The target was the STAS domain-containing protein from Wolinella succinogenes.

Target sequence: MFVFIPSKTKGKKVMEIELTRRGSDVLAEISGVIKGNVDSEKFKKAIDECGEITRLEIIIKESFSITSTIIGYLNKKSAIKKVRVLLSIRDKRLYDLLDELNLLESFNVTLIQ

Starting nanobody (numbered sequentially along the chain): EVQLVESGGGLVQTGGSLRLSCTASGSLSIFESMGWYRQVPGTQYELVAGILEDGVKIYEDSVKGRFTISRDNAKNTLYLQMNSLKPEDTGMYYCAGRFKETGKKSWGQGTQVTVSS

In silico complex, binder last:
């Protein structure tokens, strides 16, 4: 007898952020899934705490989604505040979403393994 | 008016460890963020590690992987575990907390860390 286990996405992971600073360069490592307003506010507050930033690198380790609030925040950083934004994505679904939104060049997006 | 008191500094050899403590005279919940700063030779302070109210941690690149910030809200204490110490980690280490209501910082008086080769 075998047990049929339906194909299912992994259980929900709470978004976590860890920041590393070197002068005005900031690396944000994001684990878990980016889903809603709480996650967006957590991200914005964490980056704002770093003060003036000239280069913001973001590694999204596993999320397949991102909020329009975070996209808007990153657009403001890049276009208005002249922050160089670099975004490294592991999940191809999120990479493809950003491609469909024409954001790959704006955020210097790299698909990583 | 909340006071912050650091302890745990001292003299240690390269590769050694120290644990810094910063005890507040009141609840840590009044702070939106807390952190450890060290005085760079000359006049400038640099953030070594920070922790936000929601638990987000921030590290200076030169200490990432070696230092760990944490807090114990029941003891009103912020910690810095410092491993694999190097001579360039030598300096005066200060605890600071930024108040939710005003955005201003309260500072401790500092604790000396000296790493010998």
């Amino acid at each position: 007898m075998f047990v049929f286990i339906p194909s299912k996405t992994k259980g929900k992971k709470v978004m976590e952020i860890e920041l590393t600073r070197r002068g005005s360069d900031v690396l944000a490592e994001i684990s878990g899934v980016i889903k809603g307003n709480v996650d967006s506010e957590k991200f914005k507050k964490a980056i704002d705490e770093c003060g003036e930033i000239t280069r913001l690198e973001i590694i999204i380790k596993e999320s397949f989604s991102i909020t329009s609030t975070i996209i808007g925040y990153l657009n403001k950083k890049s276009a208005i505040k002249k922050v160089r934004v670099l975004l490294s994505i592991r999940d191809k679904r999120l990479y493809d979403l950003l491609d469909e939104l024409n954001l790959l060049e704006s955020f210097n997006v790299t698909l990583i393994q | 008016e909340v006071q912050l008191v650091e302890s745990g500094g001292g003299l240690v050899q390269t590769g050694g460890s120290l644990r810094l403590s910063c005890t507040a005279s009141g609840s840590l919940s009044i702070f939106e963020s807390m952190g450890w700063y060290r005085q760079v030779p000359g006049t400038q302070y640099e953030l070594v590690a920070g922790i936000l109210e929601d638990g987000v941690k921030i590290y200076e690149d030169s200490v990432k992987g070696r230092f760990t910030i944490s807090r114990d809200n029941a003891k009103n204490t912020l910690y810095l575990q410092m491993n694999s110490l190097k001579p360039e980690d030598t300096g005066m280490y200060y605890c600071a907390g930024r108040f939710k209501e005003t955005g201003k910082k309260s500072w401790g008086q500092g604790t000396q860390v000296t790493v010998s080769s």

All structures and effects described here were computed from predictions of the interface, and none was measured.

## Candidate 1

The binder's CDR2 was mutated from tyrosine 59 to leucine. Tyr59 had rested against the target's Glu18 and formed backbone hydrogen bonds with its strand residues Leu19 and Arg21. The candidate ranked worse than the parent sequence, the running best. Leucine kept the backbone bonds but lost the Glu18 contact, suggesting that the side chain contributed beyond the strand pairing.

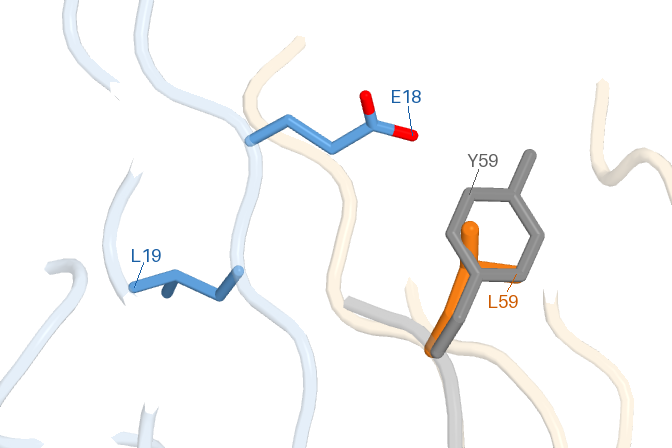
Tyrosine 59 to leucine beside Glu18 and Leu19, with the old side chain gray, the new one orange and target residues blue. The close-ups each come from a single predicted structure, whose polar contacts are dashed; the description keeps to bonds found in a majority of the models.

## Candidate 2

The same binder residue, which lay against the target's Glu18, was changed from tyrosine 59 to glutamate. Predicted affinity fell sharply, and no reliable binding pose emerged. Placing one carboxylate beside another probably added repulsion to the loss of ring packing.

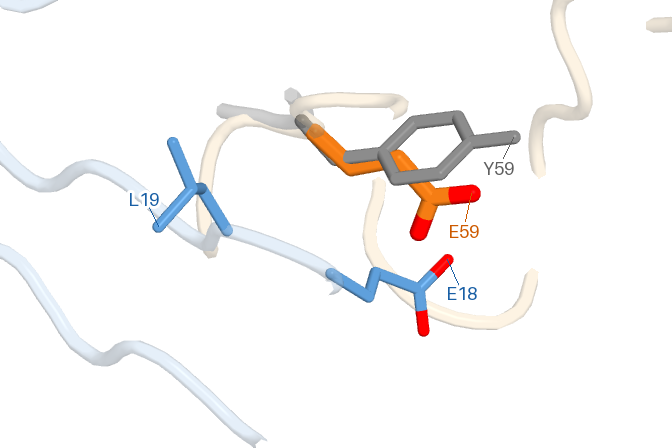
Tyrosine 59 to glutamate, laid onto the parent's pose, with the target's Glu18 and Leu19.

## Candidate 3

Leucine 52 to tyrosine was combined with tyrosine 59 to leucine in CDR2. Leu52 had touched Ala46 and Glu49 on the target's helix, and Tyr59 its Glu18. This pair ranked far worse and could not be placed with confidence. Leu59 alone had cost less, so the bulky Tyr52 may have crowded the helix.

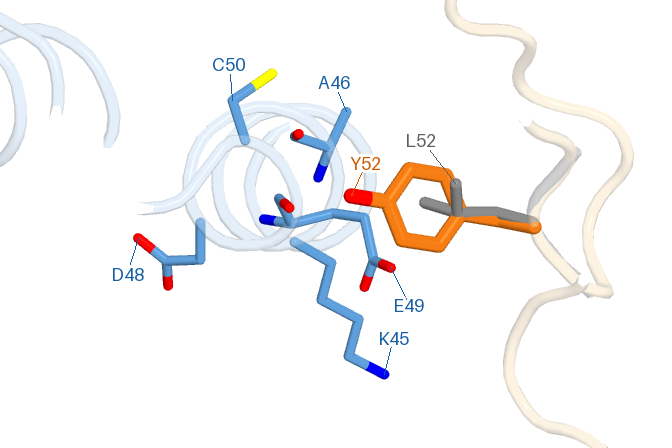
Leucine 52 to tyrosine, overlaid on the parent's pose, near the target's Lys45, Ala46 and Glu49.

## Candidate 4

The binder mutations were leucine 52 to proline and, in CDR3, arginine 98 to glycine. Both original residues had contacted the target's Glu49, Leu52 by packing and Arg98 through a salt bridge. The candidate was predicted to bind far worse, with an uncertain pose. Proline could have distorted CDR2 and glycine removed a complementary charge, but their effects were not separable.

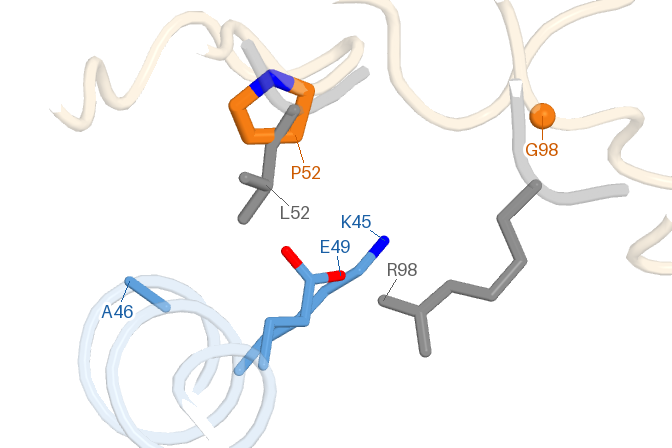
Leucine 52 to proline and arginine 98 to glycine, with the target's Lys45, Ala46 and Glu49.

## Candidate 5

CDR2 received glutamate 53 to aspartate and valine 56 to threonine. Glu53 had no consistent target contact, whereas Val56 lay among the target's Ile17, Leu19, Lys42 and Ala46. Predicted affinity rose, and this became the parent sequence. Asp53 formed a salt bridge with the target's Lys45, while Thr56 retained only Ile17. The shorter acid may have positioned its charge better, although neither mutation was tested alone.

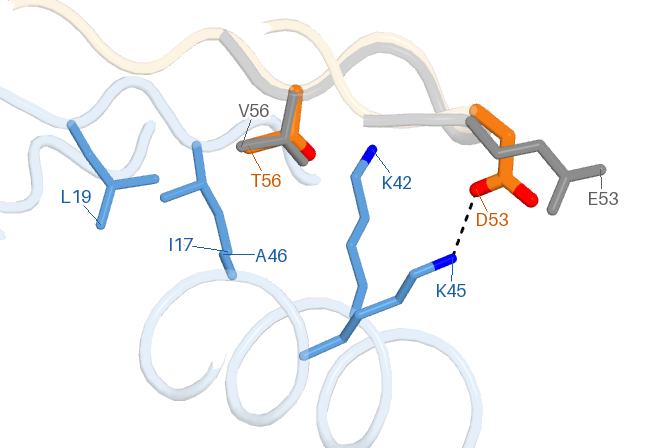
Glutamate 53 to aspartate and valine 56 to threonine, with the target's Ile17, Leu19, Lys42, Lys45 and Ala46.

## Candidate 6

Aspartate 53 to glutamate was paired with isoleucine 58 to aspartate. The binder's Asp53 had bridged to the target's Lys45, and Ile58 had packed against its Leu19, Arg21 and Glu49. The result ranked far worse and lacked a dependable pose. Because the starting design accommodated Glu53, the likelier cause was a charge replacing hydrophobic packing between the target's strand and helix.

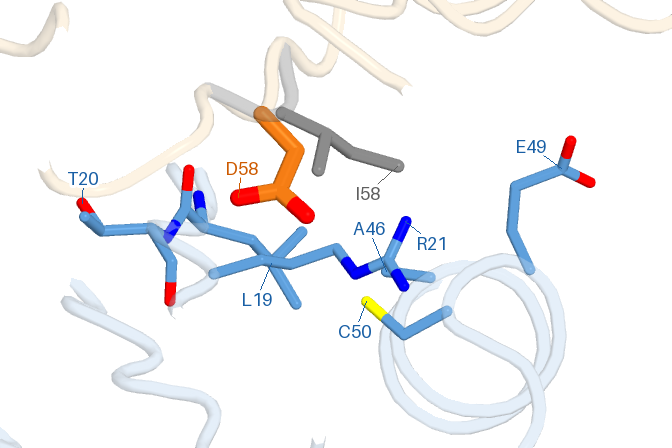
Isoleucine 58 to aspartate, laid onto the parent's pose, among the target's Leu19, Arg21 and Glu49.

## Candidate 7

This candidate carried lysine 57 to arginine and tyrosine 59 to glutamate. Both binder positions had paired with the target strand through backbone bonds, and Tyr59 also touched the target's Glu18. Predicted affinity dropped steeply, leaving no credible pose. Glu59 had done the same alone and was probably sufficient to explain the loss.

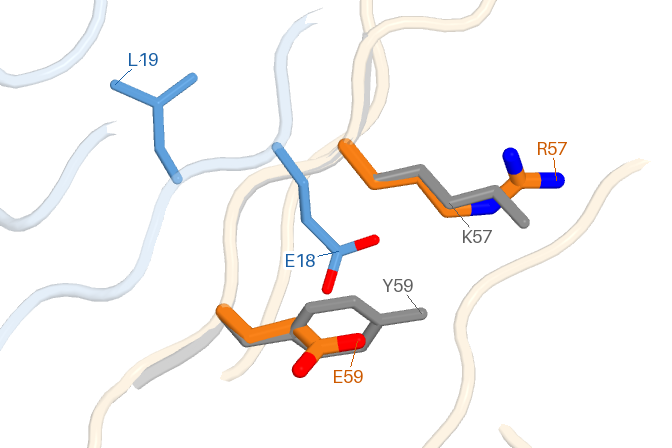
Lysine 57 to arginine and tyrosine 59 to glutamate, overlaid on the parent's pose, with the target's Glu18 and Leu19.

## Candidate 8

The CDR2 mutations were aspartate 54 to glutamate and tyrosine 59 to histidine. Asp54 had leaned on the target's Lys42, and Tyr59 on its Glu18. The candidate ranked about level with the parent sequence, which was retained. Glu54 still touched Lys42, and His59 kept the backbone bonds without packing on Glu18. That contact thus appeared dispensable here, perhaps because a polar ring suited the acidic neighbor better than leucine had.

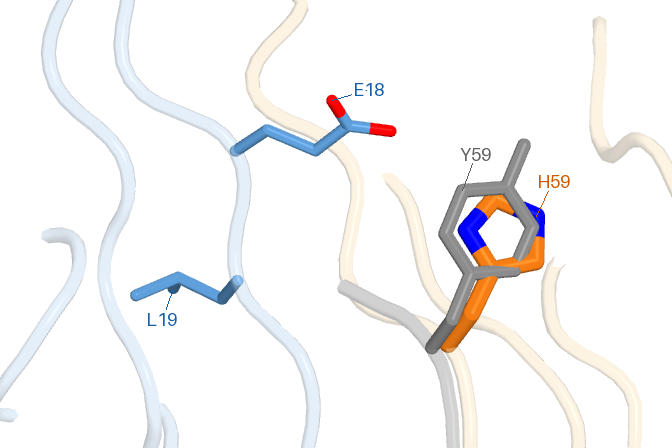
Tyrosine 59 to histidine beside the target's Glu18 and Leu19.

## Candidate 9

Aspartate 53 to tyrosine accompanied lysine 57 to proline. The binder's Asp53 had formed a salt bridge with the target's Lys45, and Lys57 had hydrogen-bonded to the backbone of its Leu19. The pair was predicted to bind much worse, and its placement was unresolved. Tyrosine removed the charge, while proline, which lacks a backbone NH, may have disrupted strand pairing.

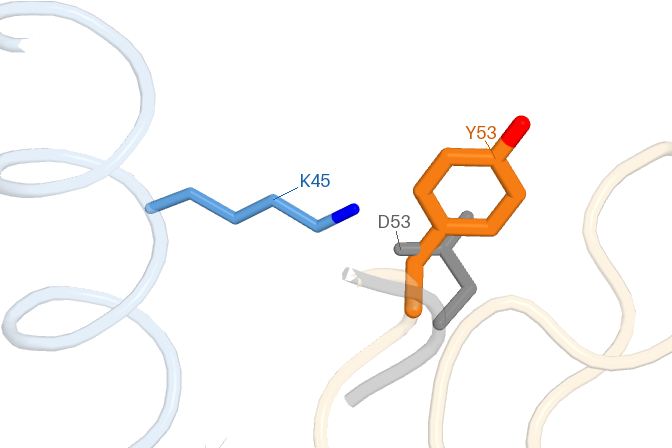
Aspartate 53 to tyrosine, laid onto the parent's pose, near the target's Lys45.

## Candidate 10

Two basic binder residues were changed, lysine 57 to tyrosine and arginine 98 to leucine. Lys57 had paired with the target's Leu19 backbone, and Arg98 with its Glu49 carboxylate. Predicted affinity fell markedly, and no trustworthy complex was obtained. Losing two positive charges near the target's Glu18 and Glu49 was a plausible cause, though either mutation might have dominated.

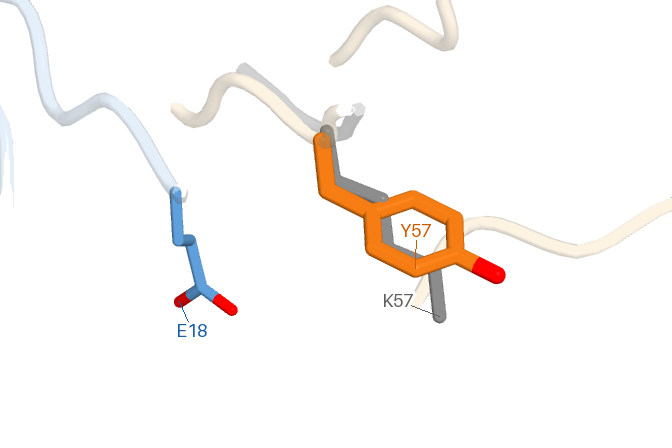
Lysine 57 to tyrosine, overlaid on the parent's pose, near the target's Glu18.

## Candidate 11

Serine 33 to methionine in CDR1 was combined with lysine 57 to isoleucine in CDR2. Ser33 had hydrogen-bonded to the target's Glu49, and Lys57 to its Leu19 backbone. The candidate ranked far worse, without a well-defined pose. Position 57 again lost its positive charge, which may have mattered, but a contribution from methionine could not be excluded.

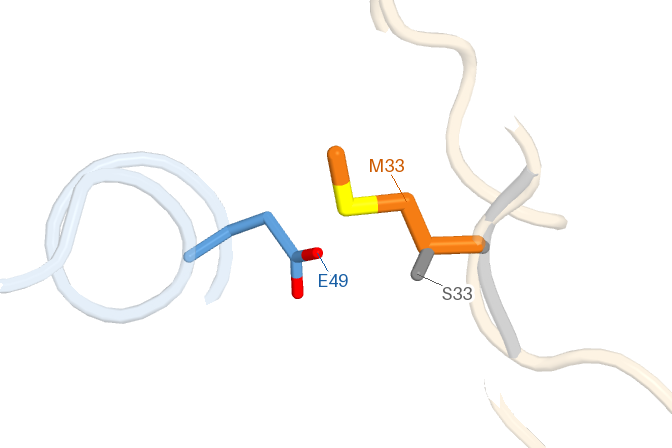
Serine 33 to methionine, laid onto the parent's pose, near the target's Glu49.

## Candidate 12

A single mutation, glycine 103 to asparagine, altered a CDR3 residue that had no persistent contact with the target. The candidate was predicted to bind far better and became the parent sequence. Asn103 also made no lasting contact. Elsewhere, the binder's Glu32 gained a salt bridge with the target's Lys45, and its Lys64 stopped packing on the target's Thr20. These contacts did not clearly explain so large a gain, which may have reflected a change in loop conformation.

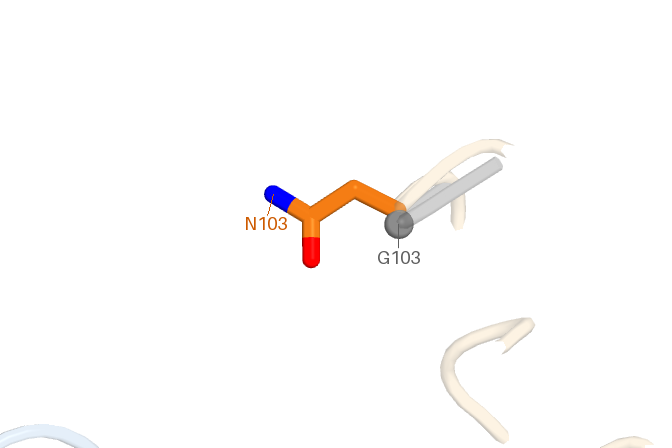
Glycine 103 to asparagine, with no target residue close enough to be drawn.

## Candidate 13

CDR2 was changed by threonine 56 to leucine and tyrosine 59 to phenylalanine. Thr56 had touched the target's Ile17, and Tyr59 its Glu18. Predicted affinity fell heavily, and the pose became unreliable. Leucine may have been too large for the space between the target's strand and helix, although loss of the tyrosine hydroxyl could also have contributed.

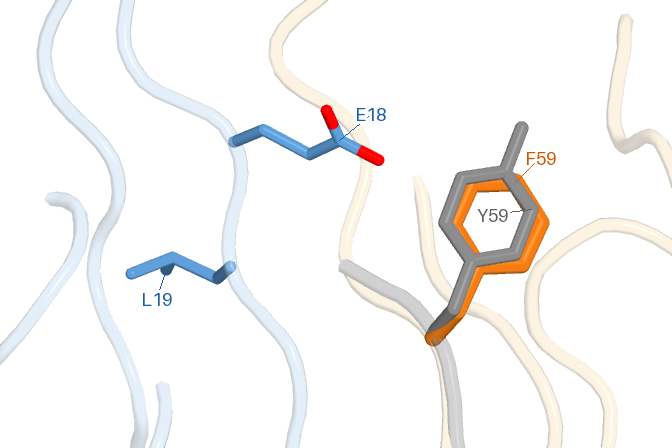
Tyrosine 59 to phenylalanine beside the target's Glu18 and Leu19.

## Candidate 14

Lysine 57 to arginine was tested alone, at the binder position bonded to the target's Leu19 backbone. Predicted affinity was essentially unchanged, and the parent sequence stayed. Arg57 preserved that bond, and the binder's Lys64 regained its packing on the target's Thr20. The two long, basic side chains appeared interchangeable in this setting.

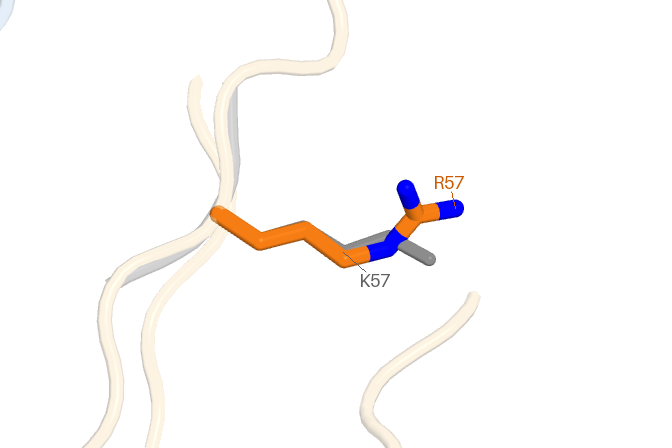
Lysine 57 to arginine, with no target residue near enough to be shown.

## Candidate 15

CDR1 received glutamate 32 to aspartate and serine 33 to arginine. Glu32 had formed a salt bridge with the target's Lys45, and Ser33 a hydrogen bond with its Glu49. The candidate ranked about the same and was not adopted. Asp32 lost contact, while Arg33 formed a salt bridge with Glu49, so one ion pair may have offset the other. The binder's Ile58 also stopped touching Glu49, and its Lys64 packed on the target's Thr20.

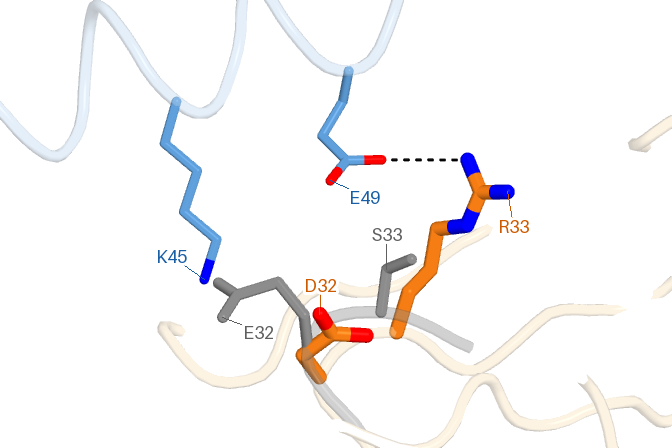
Glutamate 32 to aspartate and serine 33 to arginine, with the target's Lys45 and Glu49.

## Candidate 16

Threonine 56 to isoleucine was paired with arginine 98 to glutamine. The binder's Thr56 had contacted the target's Ile17, and Arg98 had bridged to its Glu49. This combination ranked far worse. Ile56 reached the target's Ile17, Lys42 and Ala46, but Gln98 made no stable contact. The binder's Ser33 lost its bond to Glu49, and its Glu32 left the target's Lys45 to sit near the like-charged Glu49. Arg98 may therefore have organized this polar cluster, although Ile56 could have shared the blame.

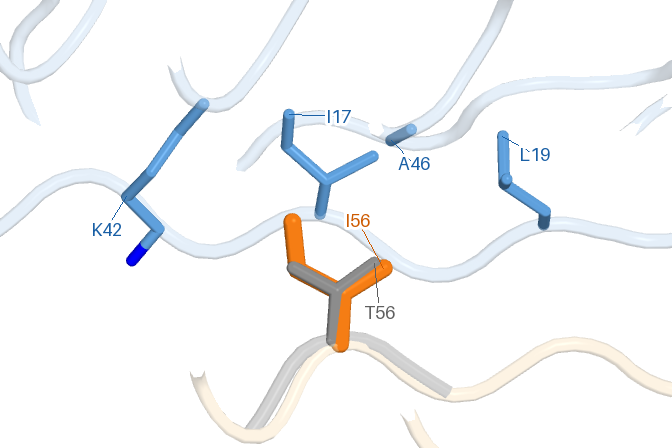
Threonine 56 to isoleucine among the target's Ile17, Leu19, Lys42 and Ala46.

## Candidate 17

The binder mutations were serine 33 to leucine and lysine 57 to arginine. Ser33 had hydrogen-bonded to the target's Glu49, and Lys57 to its Leu19 backbone. The candidate was predicted to bind better and became the parent sequence. Leu33 only grazed Glu49, while Arg57 formed backbone bonds with both Ile17 and Leu19 of the target. The binder's Asp54 gained a backbone hydrogen bond to the target's Lys42, and Thr56 reached its Leu19. Since Arg57 alone had been neutral, Leu33 or the combination probably helped seat CDR2.

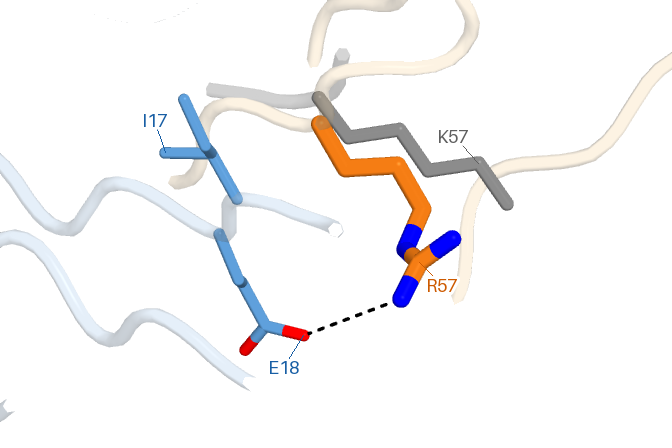
Lysine 57 to arginine near the target's Ile17 and Glu18.

## Candidate 18

Threonine 56 to arginine was combined with arginine 57 to lysine. Both binder residues had engaged the target's Ile17 and Leu19, Thr56 by packing and Arg57 through backbone bonds. Predicted affinity fell sharply, and no convincing pose remained. Lys57 had been tolerated earlier, so the likelier problem was a large cation in a confined site near the target's Lys42 and Lys45.

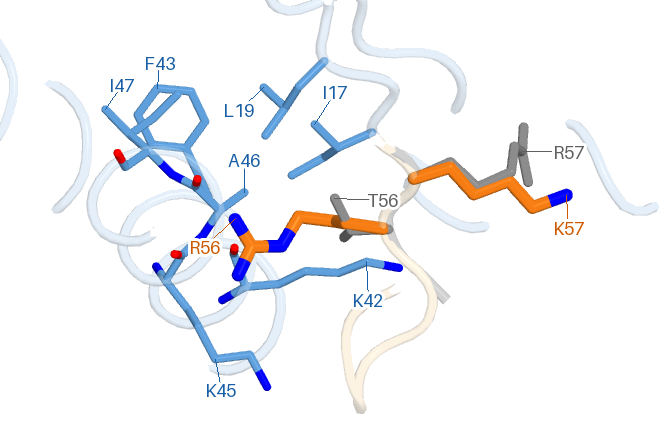
Threonine 56 to arginine and arginine 57 to lysine, laid onto the parent's pose, with the target's Ile17, Leu19, Lys42 and Lys45.

## Final design and target preferences

Candidate 17 was the best overall and ranked far better than the starting nanobody, with a confidently predicted interface. It carried serine 33 to leucine, glutamate 53 to aspartate, valine 56 to threonine, lysine 57 to arginine and glycine 103 to asparagine.

Final sequence: EVQLVESGGGLVQTGGSLRLSCTASGSLSIFELMGWYRQVPGTQYELVAGILDDGTRIYEDSVKGRFTISRDNAKNTLYLQMNSLKPEDTGMYYCAGRFKETNKKSWGQGTQVTVSS

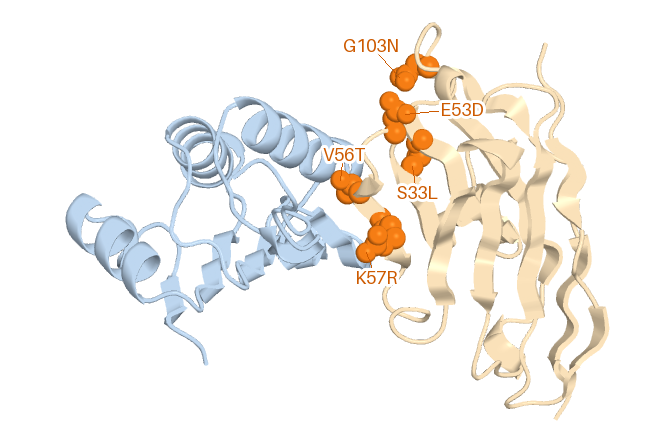
The final complex, with the target pale blue, the binder pale orange and side chains differing from the start as orange spheres.

The predictions favored a binder that paired its backbone with the target strand from Ile17 to Arg21 through positions 57, 59 and 61. They preferred lysine or arginine at 57, hydrophobic isoleucine at 58, and tyrosine or possibly histidine at 59. The binder's framework residues Asp61 and Lys64, never varied, formed salt bridges with the target's Arg22 and Glu29.

Along the target helix, the favored arrangement placed the binder's Leu52 and Arg98 against Glu49, with acidic residues facing Lys45. In the final model those acids were Glu32 and Asp54, rather than Asp53. Position 56 suited a small, branched side chain such as threonine. Asn103, and Leu33 alongside Arg57, appeared to help indirectly.

The clearest feature to avoid was glutamate at 59, beside the target's Glu18, and leucine there carried a smaller penalty. The predictions also disfavored tyrosine or proline at 52, larger residues at 56, uncharged residues at 57, an acid at 58 and loss of Arg98, although these were seen only in paired mutations.